# A minibinder against a Ferrovibrio DUF465 protein, swap by swap

The target is a DUF465 domain-containing protein from Ferrovibrio.

Target sequence: MTQTHVSLVNLQSQIHAAQQQEHDLREEREVCDMEFRAMNAHLGRISIRPRDMDDYDAVLRKRERISDEWRLASRKLITLQRRLEAAGLQ

Starting binder: SEEALKELAALLQRAQGSEDLEEIKALVAEIEGKRDALVAYLESLELDDVDAIFGKEAAITAATRIAFLARVAKSQQKRKVDAENGIPNDDN

A model of the two together, with the target as the first chain:
């Protein structure tokens, strides 16, 4: 009983931390998306130089990295929520 | 959207292989139109699954990168044509 209660409190703490991580990455992804859209609008107005290709690739790589991190954080959160739900059915 | 991306990639390949600036301009316009249509369709989807959302974002990124590379091909050919006609290719 006490050990089960401590286990549920620990799981809820893990869920809270995972929720914060998912939220932070979601917001960072939105910032990266704004940067990506701004780069596309800018590059659509100019004659593209070789340096612009490097700048574009850097924006893309950052956006993809943050999106991958967000996806993993989202899946972790879903897994923890399912574990809490299963524990509640006991 | 895999088929739409394959079509975009084929158009890009034609633009990258062309030395005809007017052909490249037409291909860029077609690519940008098809990119816009694909992005609008993908943005219209009501998705709540994380893997589906990730797949949508990856498709939008791929389509947008293809359109960017098409504009690169246009800019490279324009610089070549300008140089052949004695037009300076600087930012001044």
């Amino acid at each position: 009983m006490t050990q089960t209660h401590v286990s549920l409190v620990n799981l809820q703490s893990q869920i809270h931390a995972a929720q914060q991580q998912e939220h932070d990455l979601r917001e960072e992804r939105e910032v990266c998306d704004m940067e990506f859209r701004a780069m596309n609008a800018h590059l659509g107005r100019i004659s593209i130089r070789p340096r612009d290709m490097d700048d574009y690739d850097a924006v893309l790589r950052k956006r993809e990295r943050i999106s991958d991190e967000w996806r993993l954080a989202s899946r972790k959160l879903i897994t923890l929520q399912r574990r809490l739900e299963a524990a509640g059915l006991q | 959207s895999e088929e739409a991306l394959k079509e975009l990639a084929a158009l890009l390949q034609r633009a990258q292989g062309s030395e005809d600036l007017e052909e490249i301009k037409a291909l860029v316009a077609e690519i940008e139109g098809k990119r816009d249509a694909l992005v609008a369709y993908l943005e219209s989807l009501e998705l709540d699954d994380v893997d589906a959302i990730f797949g949508k974002e990856a498709a939008i990124t791929a389509a947008t990168r293809i359109a960017f590379l098409a504009r690169v091909a246009k800019s490279q050919q324009k610089r070549k044509v300008d140089a052949e006609n004695g037009i300076p290719n600087d930012d001044n």

All structures and outcomes here are computed, not measured.

## Trial 1: T61I

Binder T61, on helix 3, hydrogen-bonds to target R63. The predicted affinity with T61I shows no real departure from the starting design, which remains the template, the design each trial builds on. Isoleucine gives up the bond but rests against R63, so packing may make up for the lost polar contact.

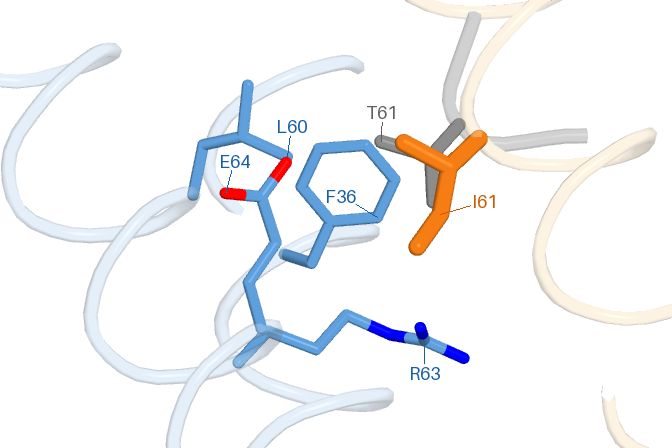
T61I with target F36, L60, R63 and E64, showing the old side chain in gray, the new in orange and the target's residues in blue. Throughout, dashed lines are the polar contacts of just the one model drawn; a bond that most other predictions lack is treated as absent in the text.

## Trial 2: F54Y

Binder F54, also on helix 3, lies against target R71. F54Y is expected to raise affinity greatly, and the variant becomes the template. The ring keeps R71, adds packing on target S67 and D68, and hydrogen-bonds to D68. Nearby, binder E57 trades its salt bridge with target R63 for a hydrogen bond to S67 and no longer sits close to target D33. The likeliest source of the gain is the new hydroxyl, a good donor for a carboxylate.

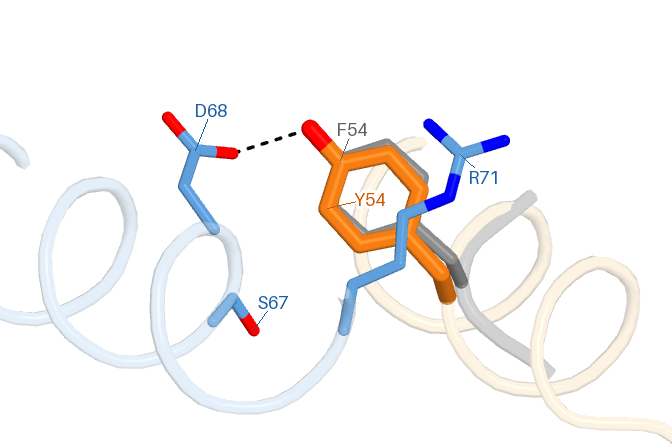
F54Y with target S67, D68 and R71.

## Trial 3: A58K

Binder A58, a turn further along, has no steady partner on the target. Benchmarked against the template, A58K ranks about equally for predicted binding and is not kept. The lysine only grazes target E64 and D68, and complementary charge probably buys little without a settled salt bridge.

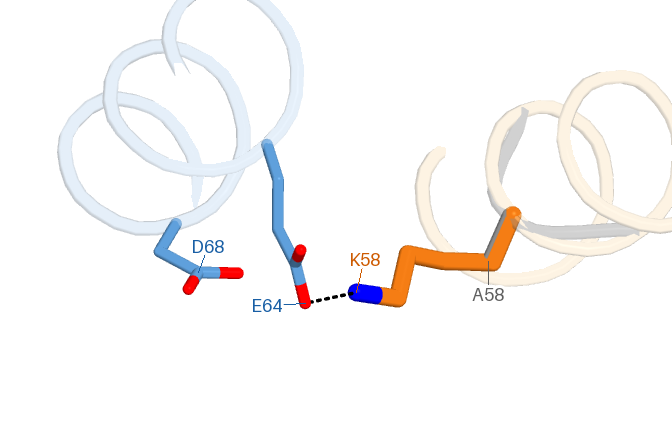
A58K with target E64 and D68.

## Trial 4: E43D/T64L

Binder E43, on helix 2, forms a salt bridge with target R37, while T64, on helix 3, touches target F36. Against the template, E43D/T64L is predicted to win on binding, and both swaps carry forward. D43 keeps the bridge, and L64 covers target F36 and N40. Binder T61 now reaches F36 too, and E57 regains target R63. A larger hydrophobic group beside an aromatic ring is a plausible benefit, but the two swaps are not tested apart.

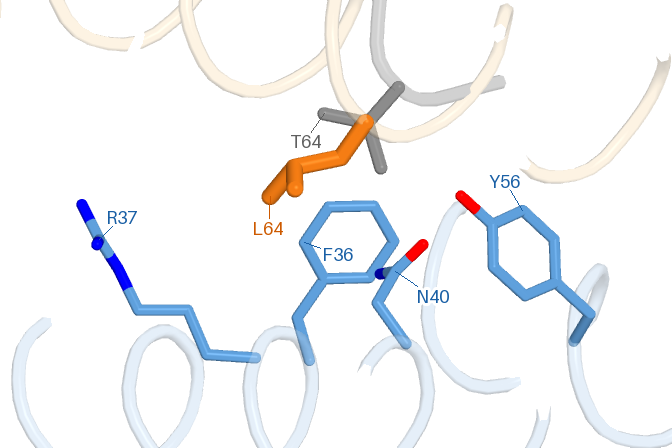
T64L with target F36, R37, N40 and Y56.

## Trial 5: F68L

Binder F68, on helix 3, nestles among target L43, I48, M53 and Y56. The F68L variant's modelled affinity decreases sharply, so phenylalanine stays. Leucine holds three of those partners but loses I48, and a new salt bridge from binder R65 to target D57 does not compensate. This hydrophobic patch seems to need the reach and broad face of the ring.

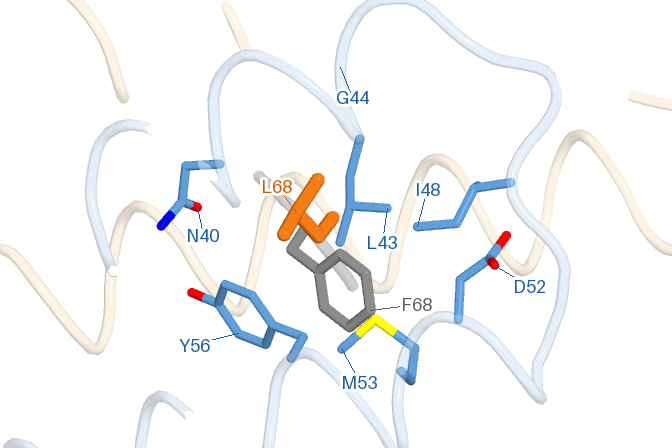
F68L with target residues including L43, I48, M53 and Y56.

## Trial 6: I60N/R65K

Both helix 3 residues make only glancing contact, binder I60 with target R37 and R63, and binder R65 with target Y56 and L60. For I60N/R65K, the affinity prediction is a steep decline from the template, and the pair is dropped. K65 leans on L60 and pairs with target E64, but N60 finds no steady partner. Binder D43, T61 and L64 lose target R37, F36 and N40, respectively. Asparagine, polar and a poor helix former, may unsettle this region, though this trial alone cannot assign blame.

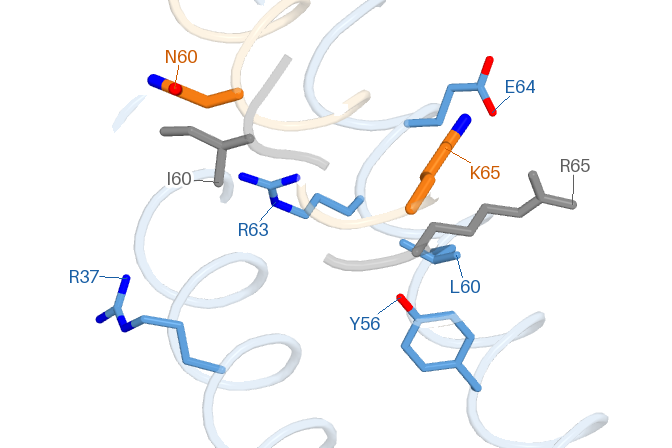
I60N/R65K with target R37, Y56, L60, R63 and E64.

## Trial 7: V39W/R79W

Binder V39, on helix 2, brushes target R37, and R79, late in helix 3, hydrogen-bonds to the backbone of target I48. V39W/R79W is expected to lower affinity substantially, so the template stands. W39 spreads over target D33, F36 and R37, while W79 holds nothing steadily. Some contacts appear elsewhere, but binder T61, L64 and V72 come away from target F36, N40 and I48. Crowding at 39, the lost bond at 79, or both could be responsible.

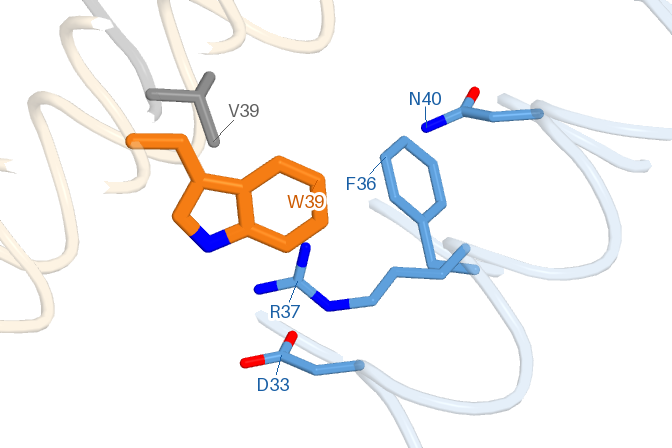
V39W with target D33, F36, R37 and N40.

## Trial 8: E57D/R79E

Binder E57, on helix 3, bridges target R29 and R63 and hydrogen-bonds to S67, despite the like charge of target D33 nearby. Binder R79 bonds to the target's I48 backbone. Set beside the template, E57D/R79E ranks far lower for predicted binding and is discarded. D57 retains only R29, presumably being too short to span both arginines. E79 has no lasting contact, as expected of a carboxylate that cannot donate to a backbone carbonyl. Either loss could matter.

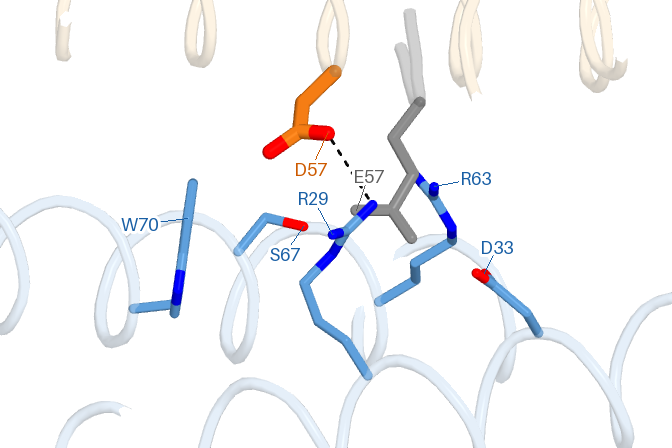
E57D with target R29, D33, R63, S67 and W70.

## Trial 9: E57D/R71K

Binder E57, the link to target R29, R63 and S67, now changes along with the binder's own R71, which hydrogen-bonds from helix 3 to the backbone of target L43 and G44. Against the template, E57D/R71K loses heavily on predicted binding and is not kept. The binder cannot be placed reliably, so there are no new contacts to read. Shortening the acid and removing arginine's multiple donors may weaken two anchors together.

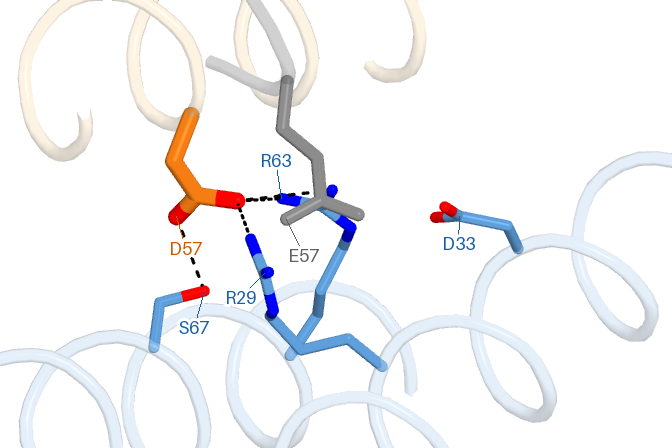
E57D with target R29, D33, R63 and S67.

## Trial 10: D51E/E57T

Binder D51, early in helix 3, forms salt bridges with target R71 and R75, much as E57 does with target R29 and R63. The D51E/E57T variant's computed affinity falls far below that of the template, which stays. No dependable binding arrangement emerges. Threonine lacks the charge and reach of E57, and glutamate may be too long at 51, but their effects cannot be separated.

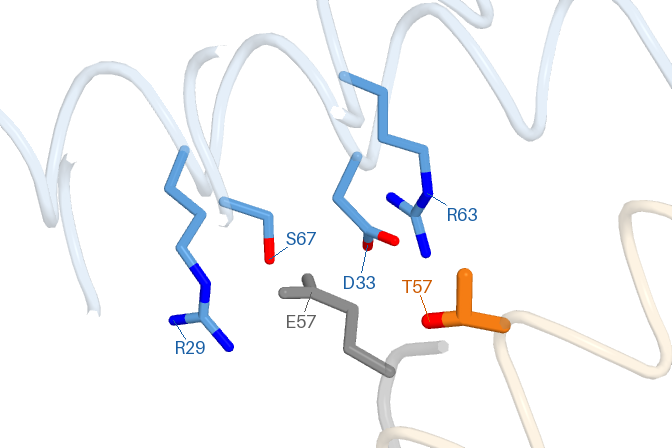
E57T, laid onto the template's pose, with target R29, D33, R63 and S67.

## Trial 11: D51L/Y54F

Binder D51 pairs with target R71 and R75, while Y54 lies on target S67 and R71 and bonds to D68. The affinity forecast for D51L/Y54F is a large decline from the template, and neither swap is retained. The model settles on no trustworthy placement. Both swaps remove polar groups facing a charged stretch of the target, probably leaving those charges without partners.

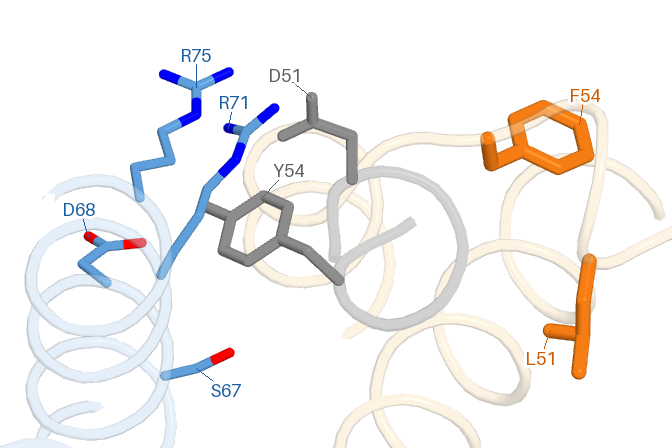
D51L/Y54F, laid onto the template's pose, with target S67, D68, R71 and R75.

## Trial 12: D91Q

Binder D91, in the C-terminal loop, skims target R49 and P50. D91Q is expected to lower affinity markedly, so aspartate stays. Glutamine makes similarly faint contact, with target S47 and R49, and binder R65 settles against target L60. Losing a negative charge near R49 might contribute, but the contacts do not explain so large a drop.

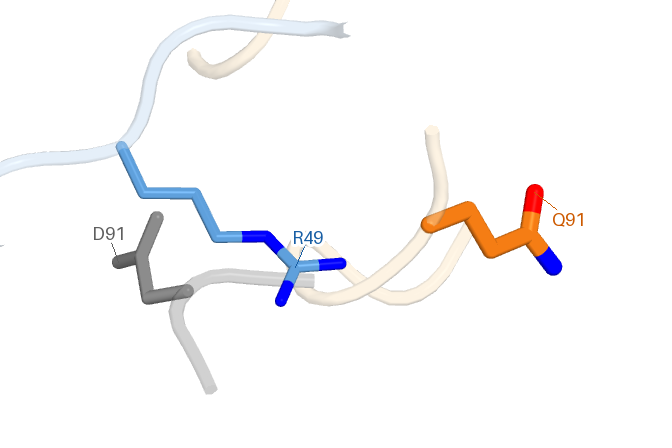
D91Q with target R49, the old binder laid onto the new pose.

## Trial 13: D51R

Binder D51, the partner of target R71 and R75, now changes alone. Compared with the template, D51R ranks far lower for predicted binding and is set aside. The binder's position becomes uncertain. The natural inference is that a positive side chain facing two arginines replaces attraction with repulsion.

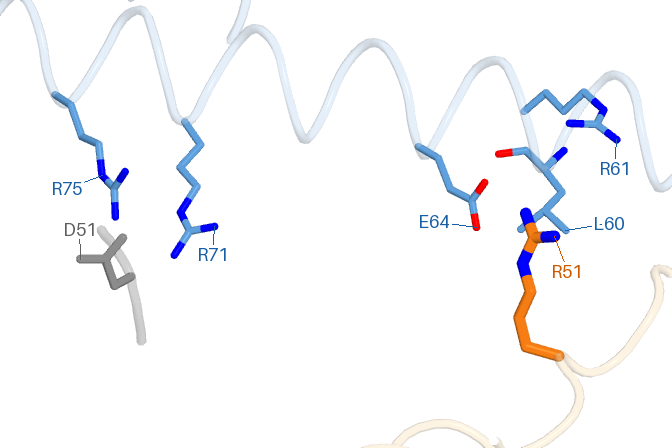
D51R, laid onto the template's pose, with target L60, R61, E64, R71 and R75.

## Trial 14: Y54F

Binder Y54 sets its ring against target S67 and R71 and offers its hydroxyl to D68. Against the template, Y54F is predicted to lose on binding, and tyrosine remains. Phenylalanine preserves the packing but not the D68 bond, and binder E57 loses its bridge to target R63. This supports the reading of trial 2, that the hydroxyl itself is useful. The milder loss than in trial 11 also suggests that D51L does harm there.

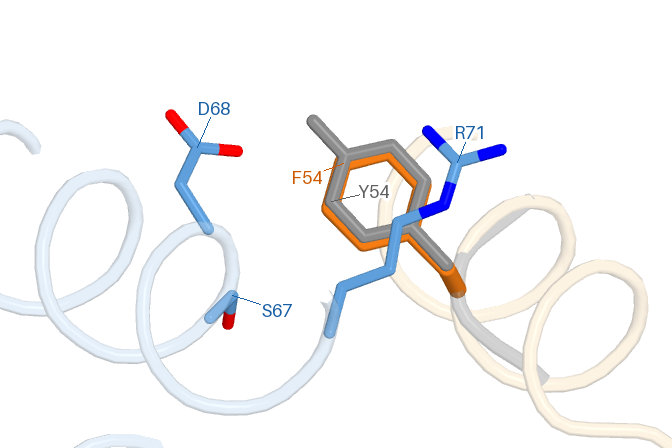
Y54F with target S67, D68 and R71.

## Trial 15: V50A/Y54Q

Binder V50, early in helix 3, sits against target W70, R71 and S74, next to where Y54 meets target S67, D68 and R71. The V50A/Y54Q variant's predicted affinity decreases, leaving the template unchanged. Alanine makes no stable contact. Glutamine touches and hydrogen-bonds to target R71 but gives up S67 and D68. Reduced coverage of the target helix, at either position or both, is the probable cost.

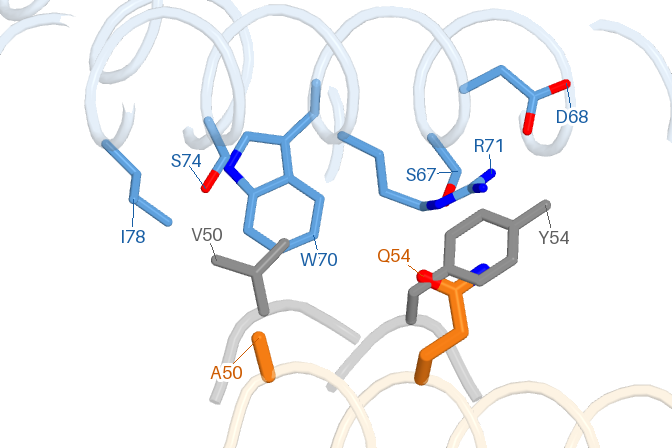
V50A/Y54Q with target S67, D68, W70, R71, S74 and I78.

## Trial 16: E57V

Binder E57, which ties together target R29, R63 and S67, is swapped by itself. E57V is expected to lower affinity severely and is not carried forward. The complex has no well-defined arrangement. Valine can form neither the salt bridges nor the side-chain hydrogen bond. Together with the paired swaps to aspartate and threonine, this suggests that the site needs both charge and length.

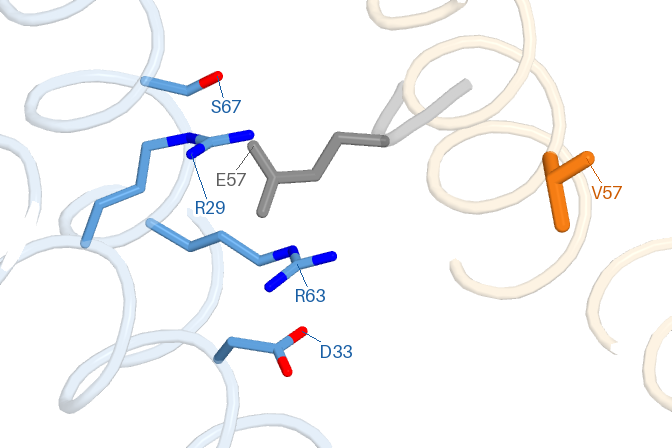
E57V, laid onto the template's pose, with target R29, D33, R63 and S67.

## Trial 17: L64V

Binder L64 rests on target F36 and N40. Benchmarked against the template, L64V ranks far lower for computed binding, so leucine is kept. Valine holds F36 and exchanges N40 for target Y56. Binder I60 and R65 gain packing, but T61 loses target F36, V72 loses target I48, and E57 loses its bridge to target R63. The shorter, beta-branched side chain may change how the whole helix seats.

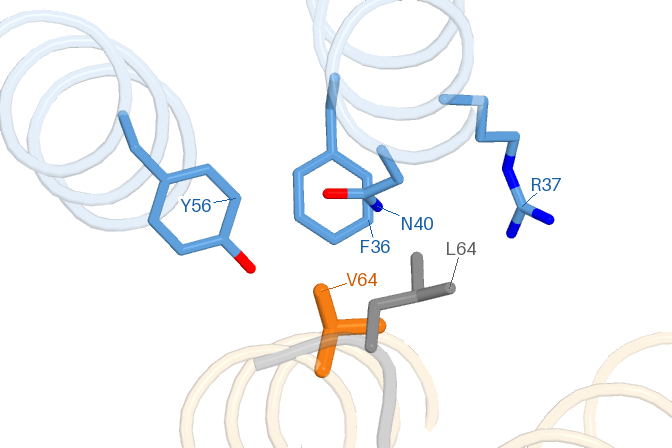
L64V with target F36, R37, N40 and Y56.

## Trial 18: R65K

Binder R65 makes only light contact with target Y56 and L60. Against the template, R65K roughly ties on predicted binding and is not adopted. Lysine lies against L60, while binder E57 loses its bridge to target R63. Either long, positive side chain appears acceptable here, which points to I60N, alone or in combination, as the trouble in trial 6.

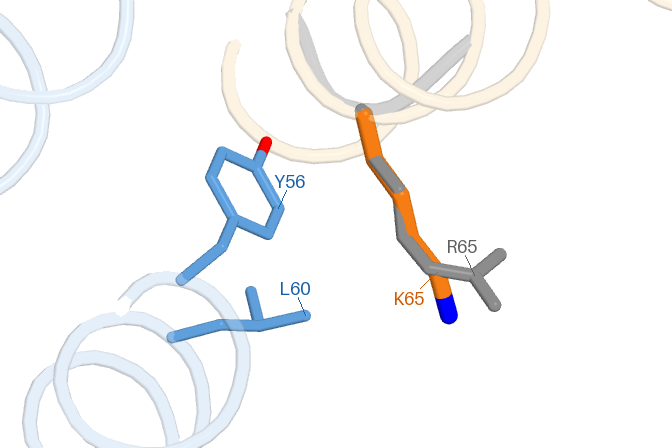
R65K with target Y56 and L60.

## What this target wants from a binder

The best design overall is the template from trial 4. It carries E43D/F54Y/T64L and is predicted to bind far better than the start, with a confidently modelled interface.

Final binder: SEEALKELAALLQRAQGSEDLEEIKALVAEIEGKRDALVAYLDSLELDDVDAIYGKEAAITAALRIAFLARVAKSQQKRKVDAENGIPNDDN

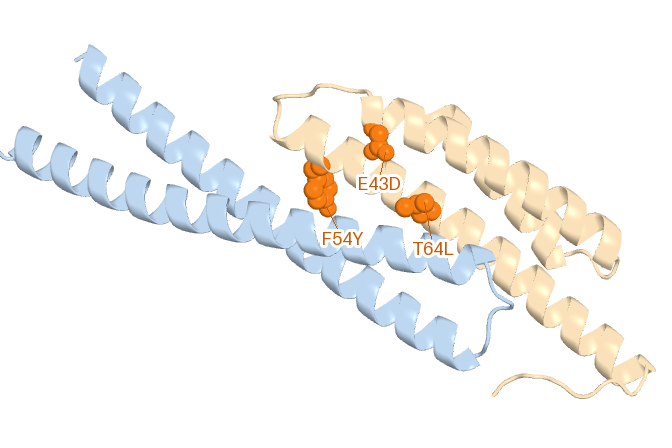
The final complex, with the target in pale blue, the binder in pale orange and the side chains changed by E43D/F54Y/T64L as orange spheres.

The predictions favor an interface carried by binder helix 3, with a largely polar section followed by a hydrophobic one. In the first, they favor acids facing the target's arginines: aspartate at 51 for target R71 and R75, and glutamate at 57, long enough to reach target R29 and R63. Between them, tyrosine at 54 supplies both a ring for packing and a donor for target D68. Binder V50 and I53 cover target W70, though neither is tested alone.

Further along, they favor leucine at 64 against target F36 and N40, and phenylalanine at 68 among target L43, I48, M53 and Y56. Binder R71 and R79 donate hydrogen bonds to the target backbone, and an acid at 43 pairs with target R37, but the evidence for these comes only from paired swaps. Aspartate is preferred to glutamine at binder position 91, for unclear reasons.

Binder positions 58, 61 and 65 tolerate the single swaps tried, without gain. The predictions argue against removing or reversing the charges at 51 and 57, dropping the hydroxyl at 54, shrinking the side chains at 64 and 68 and, less certainly, placing asparagine at 60.